Reading the interface of a minibinder against a YciI family protein

The starting design is a helical minibinder of 81 residues. Its second, third and fourth helices lie against a helical stretch of the target, a YciI family protein from a Chloroflexota bacterium.

Target sequence: MLYMFLLHWNEQDPSMTPEEAIAAHFTFATEARTKGAYVASEAIGGTAVATTVRVRDGNTMVTDGPFAEAKEVMGGFYILDCKDLDEALEYAARIPDAKAAGVEVRPVMHVPGWDYGPTADYIRQSMG

Starting design: SELRRLVREALKTMSPEDPEELKEQAREFAERSPKALDLLVREALKALEEGNEETAGDVFAIAVSAFGEEAVERAIERARQ

Structure prediction before any mutation:
Amino acid sequence: MLYMFLLHWNEQDPSMTPEEAIAAHFTFATEARTKGAYVASEAIGGTAVATTVRVRDGNTMVTDGPFAEAKEVMGGFYILDCKDLDEALEYAARIPDAKAAGVEVRPVMHVPGWDYGPTADYIRQSMG
Amino acid sequence: SELRRLVREALKTMSPEDPEELKEQAREFAERSPKALDLLVREALKALEEGNEETAGDVFAIAVSAFGEEAVERAIERARQ
């Protein structure tokens, strides 16, 4: 069963240098890959490079910045194939961001006929 | 050595595709950071101290594959001083 892990940190008070974070995430990703759980992950740009787009009554509104102003912001994600929620929570506790702002865990939904990008084949095979 | 034992055990369980991708990522990290090897070894040693020998062995095996056993042994010595 696929779970999405939304990684949060405090940009104004990081617990690690960027290089330390890369090494810690490499270690976690190595574990997940060798246990056969790893599906995908990405780090994303910080709030300083975010742009938010909204459309209201046919009007496109573009604003600089993240969707919501918060101290603890999303910095990336993992998608892992876990046996159940208990295993997903065990992985979440080992992700470096769990010691920072935190890791939000949600199951990945299967939508029939929704075939997007490289994870679609993996999702199709694991869900049927 | 303890390193050789851990690496040998890790290689028994790794799929062929995992080492190649992880090795490339480790080398790319090394291109951006002169401390990359030392940081990876520090993470592996931390995993050992936490009792997670499987993870430590996996990281050591990738580091040895990417940088060579001698370089990893020297990095371990640096981390323990």

Binder Leu22, Gln25, Ala26, Leu40 and Ile62 surround target Phe26. Binder Glu21 and Arg42 form salt bridges with target Arg33 and Glu20, respectively, and binder Asp58 hydrogen-bonds to target Thr34. Every structure and binding verdict here comes from computation, not experiment. Each mutant alters the running best, and all mutated positions are the binder's.

What happens with p.Asp18Met, p.Leu22Ile, p.Phe29Tyr and p.Thr55Glu together? Leu22 rests on target Phe26, Thr30 and Arg33, and Phe29 on target Ile22 and Ala23, while Asp18 and Thr55 only graze the target.

Result: The mutant comes out far behind in the prediction and is dropped. It has no reliable pose, and no single mutation can be blamed.

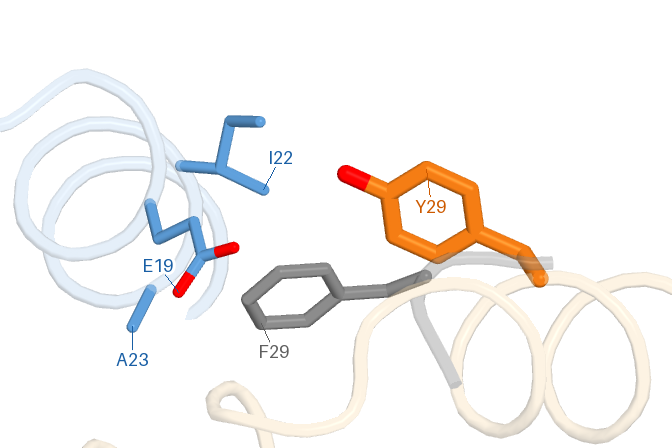
Here p.Phe29Tyr is overlaid on the earlier pose near target Glu19, Ile22 and Ala23, with the old side chain gray, the new one orange and the target blue. The close-ups each come from a single predicted structure, whose polar contacts are dashed; the text follows the consensus of the predictions, so the two can differ.

What does p.Ala63Leu do? Ala63, in helix 4, has no lasting contact with the target.

Result: This mutant is expected to be a much stronger binder and becomes the running best. Leu63 makes no lasting contact either, but binder Thr55 now meets target Glu31, and binder Val59 reaches target Phe26 as Gln25 and Ile62 ease away from it. The larger side chain may improve the binder's internal packing, though the contacts do not establish this.

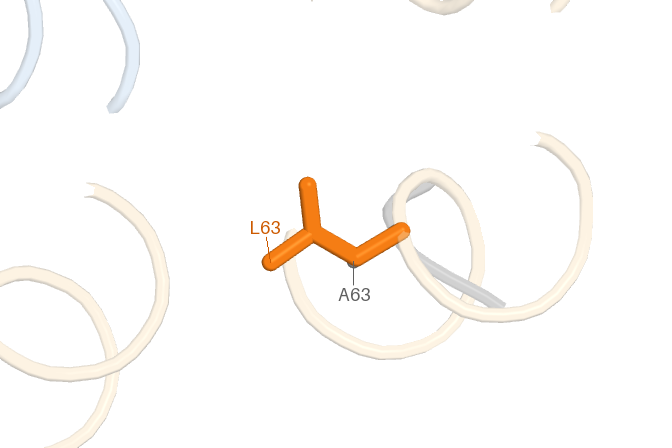
The site of p.Ala63Leu has no target residue close enough to draw.

How does p.Asp18Ile fare? Asp18 only brushes target Arg33.

Result: The prediction is about level, and the running best stays. Ile18 finds no steady partner, and the lost charge seems to have mattered little.

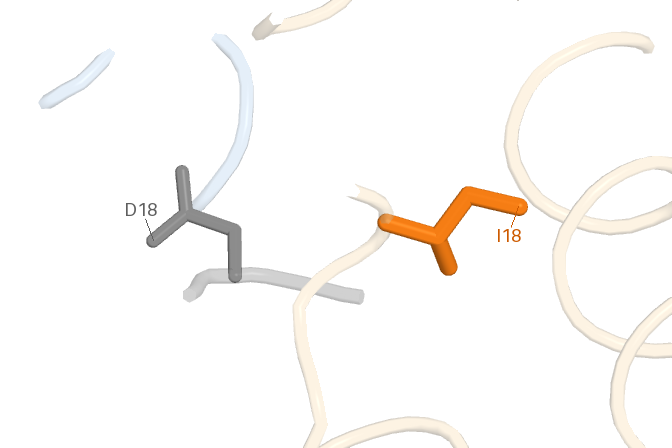
For p.Asp18Ile, the old binder is overlaid on the new pose, with no target residue in range.

What about p.Gln25Thr, p.Ala26Val, p.Thr55Ser and p.Asp58Glu? Gln25 grazes target Phe26 and Arg33, Ala26 lies against that phenylalanine, Thr55 meets target Glu31, and Asp58 hydrogen-bonds to target Thr34.

Result: A weaker binder is expected, so none is kept. Thr25 and Val26 contact target Phe26, and Ser55 and Glu58 keep their predecessors' partners. However, binder Glu21 loses its salt bridge and binder Leu22 leaves target Thr30. Branched side chains beside the ring may nudge helix 2, but no mutation is isolated.

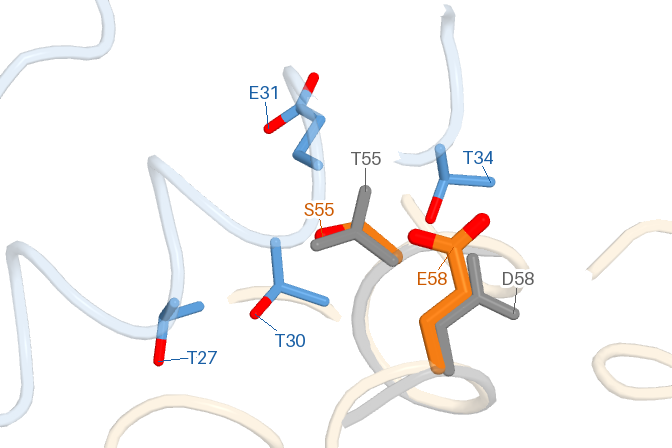
The mutations p.Asp58Glu and p.Thr55Ser appear with target Thr27, Thr30, Glu31 and Thr34.

What follows from p.Glu21Leu, p.Leu39Met, p.Glu50Ile and p.Asn52Asp? Glu21 pairs with target Arg33 and Leu39 leans on target Glu19. Glu50 and Asn52 skim target Lys99 and Glu31, respectively.

Result: The prediction puts this mutant far behind, and it is discarded. With no dependable pose, the cause stays open.

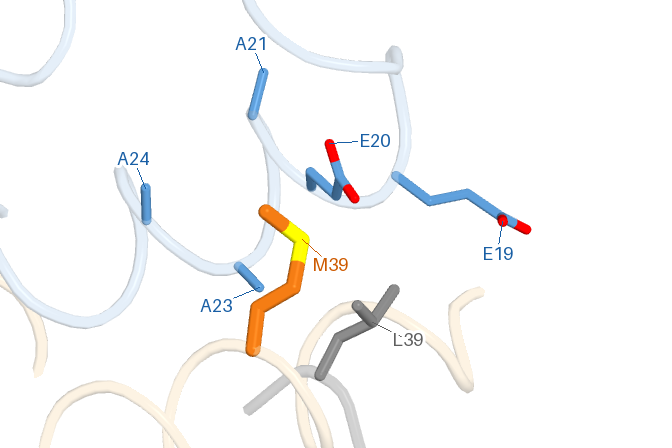
An overlay on the earlier pose shows p.Leu39Met near target Glu19, Glu20 and Ala23.

How does p.Leu39Trp alone affect things? Leu39 sits in helix 3, against target Glu19.

Result: The mutant is expected to bind much more weakly and is set aside. The pose shifts, Trp39 has no stable target contact, and binder Phe29 loses target Ala23. The bulky indole probably cannot fit the original arrangement.

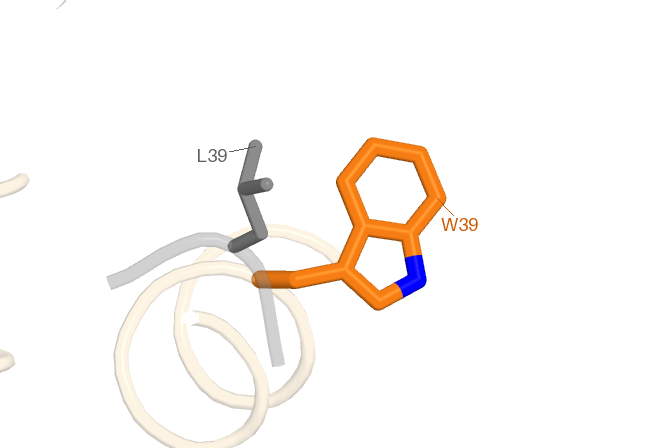
The old binder is superposed on the new pose for p.Leu39Trp, with no target residue near enough to show.

What is the effect of p.Ala26Met? The methyl group of binder Ala26 lies against target Phe26.

Result: It comes out far behind in the prediction and is not retained. Despite its length, Met26 only grazes the ring, and binder Val59 loses that contact. The space likely suits a short side chain.

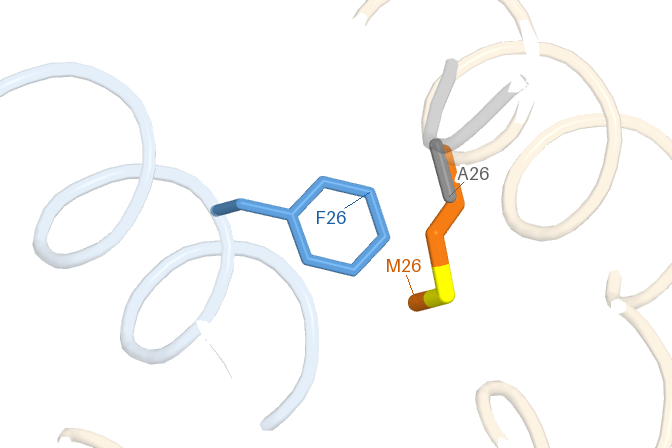
The mutation p.Ala26Met is drawn beside target Phe26.

Where do p.Phe29Trp, p.Lys35Tyr, p.Glu50Asp and p.Ile62Pro lead? Phe29 covers target Glu19, Ile22 and Ala23. The others touch lightly: Lys35 at target Glu19, Glu50 at target Lys99, and Ile62 at target Phe26 and Thr30.

Result: A far weaker binder is expected, with no trustworthy pose, and the running best stands. Proline interrupts helical hydrogen bonding, making Pro62 a plausible but unproven cause.

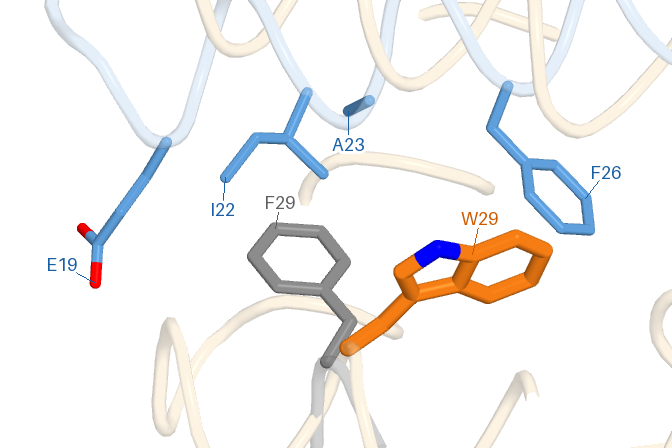
Laid onto the earlier pose, p.Phe29Trp appears with target Glu19, Ile22, Ala23 and Phe26.

What comes of p.Leu39Ala? It shortens the side chain resting on target Glu19.

Result: Predicted binding is essentially unchanged, and leucine stays. Ala39 just brushes target Glu19 and Ala23. Taken with the tryptophan mutant, this suggests that avoiding bulk here matters more than making contact.

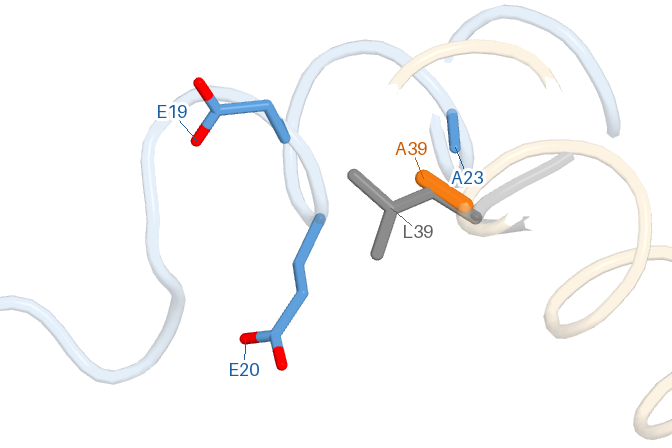
The view shows p.Leu39Ala with target Glu19, Glu20 and Ala23.

How do p.Glu21Ser, p.Lys35Leu, p.Lys46Asp and p.Thr55Leu perform? Glu21 bridges to target Arg33, Lys35 skims target Glu19, Lys46 has no steady partner, and Thr55 meets target Glu31.

Result: They come out far behind in the prediction and are dropped. No convincing pose emerges. Replacing two lysines might disfavor approach to this glutamate-rich surface, but that is conjecture.

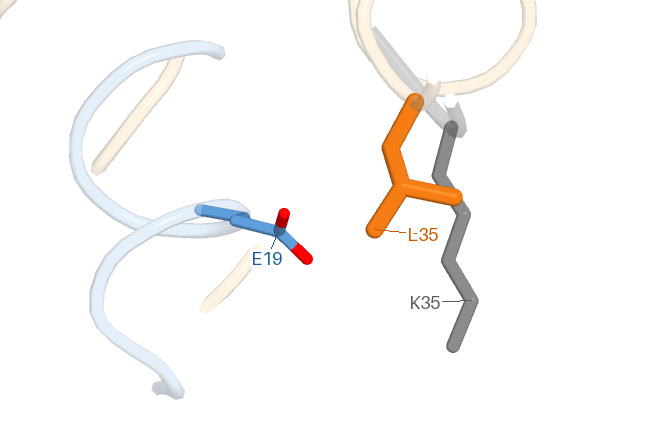
Here p.Lys35Leu is placed on the earlier pose beside target Glu19.

What happens with p.Asp18Ile, p.Pro19Leu, p.Glu21Asp and p.Ala47Leu? Asp18 grazes target Arg33, Glu21 forms a salt bridge with it, Pro19 has no lasting target contact, and Ala47 brushes target Thr27.

Result: The mutant comes out ahead in the prediction and becomes the running best. Ile18 and Asp21 both lie against target Arg33, and Asp21 keeps the salt bridge. Leu19 remains off the interface and Leu47 at its fringe, while binder Glu43 and Ile62 regain target Thr27 and Phe26, respectively. Closer packing around the arginine may help, but p.Asp18Ile alone was neutral, so credit belongs to the set.

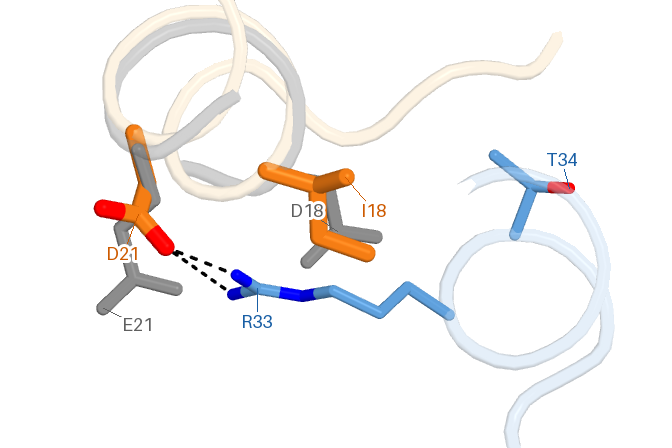
The mutations p.Asp18Ile and p.Glu21Asp are shown with target Arg33 and Thr34.

What does p.Leu40Phe change? Leu40 contacts target Ala23 and Phe26.

Result: Expected binding is much the same, so Leu40 remains. Phe40 keeps both partners, while binder Phe29 loses target Ala23. Either hydrophobic shape seems adequate.

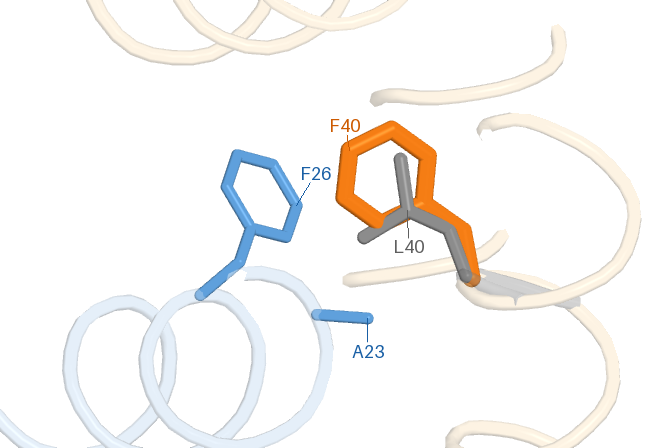
This close-up shows p.Leu40Phe with target Ala23 and Phe26.

And p.Asp21Tyr? Asp21 both nestles against target Arg33 and pairs with its charge.

Result: The prediction shows a near tie, and Asp21 stays. Tyr21 lies against the arginine without a salt bridge. Aromatic rings often pair well with arginine, which may compensate.

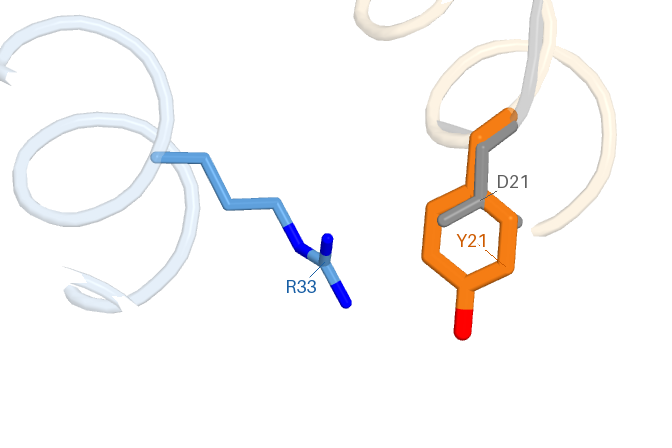
Target Arg33 is drawn beside p.Asp21Tyr.

What about p.Leu22Phe, p.Leu39Ala, p.Leu47Phe and p.Val59Tyr? Leu22 spans target Phe26, Thr30 and Arg33, Leu39 meets target Glu19, Leu47 grazes target Thr27, and Val59 rests on target Thr27 and Thr30.

Result: This mutant is expected to be a far weaker binder and is rejected. It lacks a credible pose. Since p.Leu39Ala was tolerated earlier, crowding by the new rings is the likelier explanation.

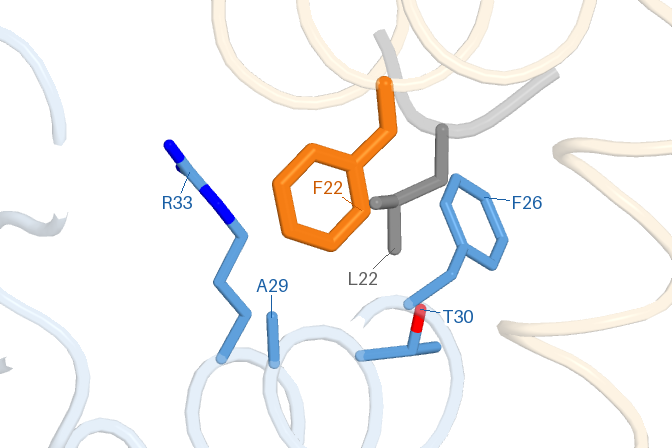
An overlay on the earlier pose places p.Leu22Phe near target Phe26, Ala29, Thr30 and Arg33.

How does p.Ala26Ser fare? It adds a hydroxyl to the side chain facing target Phe26.

Result: The two designs are about even in the prediction, and alanine is retained. Ser26 keeps the contact, suggesting that size matters more here than polarity.

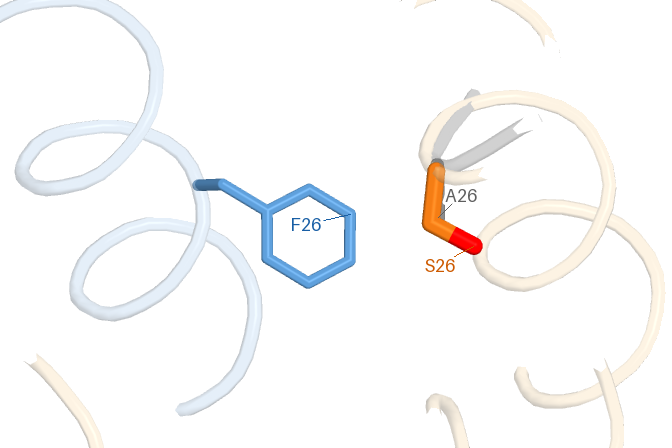
The mutation p.Ala26Ser appears next to target Phe26.

What does p.Val59Leu do? Val59 lies on target Thr27 and Thr30.

Result: Predicted binding holds roughly steady, so Val59 stays. Leu59 trades target Thr30 for Phe26. Binder Gln25 and Leu47 gain contacts, but binder Leu22 loses target Arg33, and the changes apparently balance.

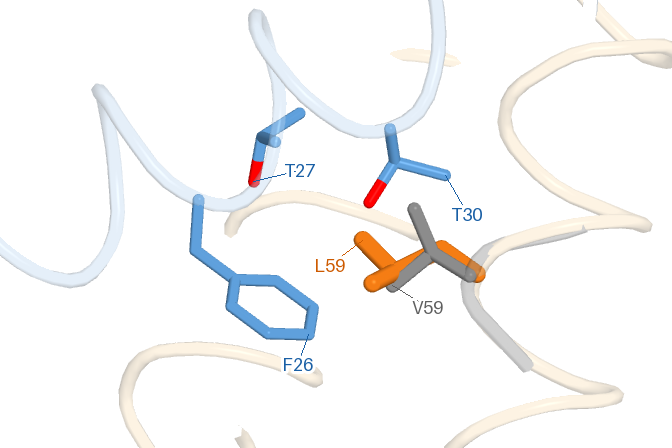
Here p.Val59Leu is shown with target Phe26, Thr27 and Thr30.

The overall best carries p.Asp18Ile, p.Pro19Leu, p.Glu21Asp, p.Ala47Leu and p.Ala63Leu. It comes out far ahead of the start in the prediction, with a confidently modelled interface.

Final design: SELRRLVREALKTMSPEILEDLKEQAREFAERSPKALDLLVREALKLLEEGNEETAGDVFAILVSAFGEEAVERAIERARQ

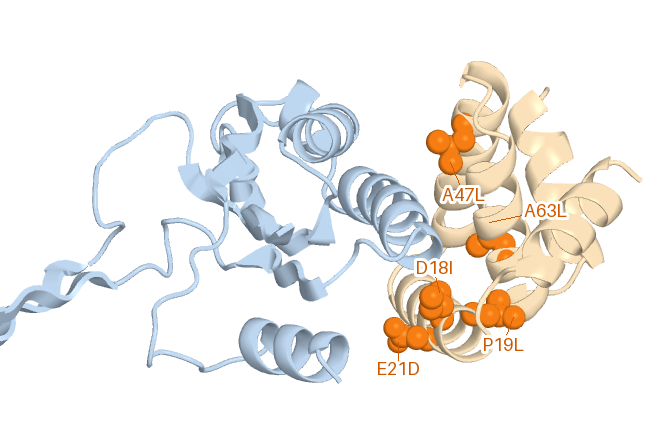
The final complex shows the target in pale blue, the binder in pale orange and the changed side chains as orange spheres.

The predictions favor a hydrophobic cradle for target Phe26, built from binder Leu22, Ile62, leucine or phenylalanine at 40, and a small alanine or serine at 26. Binder Phe29 covers target Glu19, Ile22 and Ala23, while valine or leucine at binder position 59 meets target Thr27. At target Arg33, they favor binder Ile18 with aspartate or tyrosine at 21. Binder Glu43, Thr55 and Asp58 supply polar side chains against target Thr27, Glu31 and Thr34, respectively, though none is tested alone. Leucine is favored at binder position 63, despite lying off the interface. The predictions argue against bulk at binder positions 26 and 39 and, less certainly, against proline in helix 4 or several new rings at once.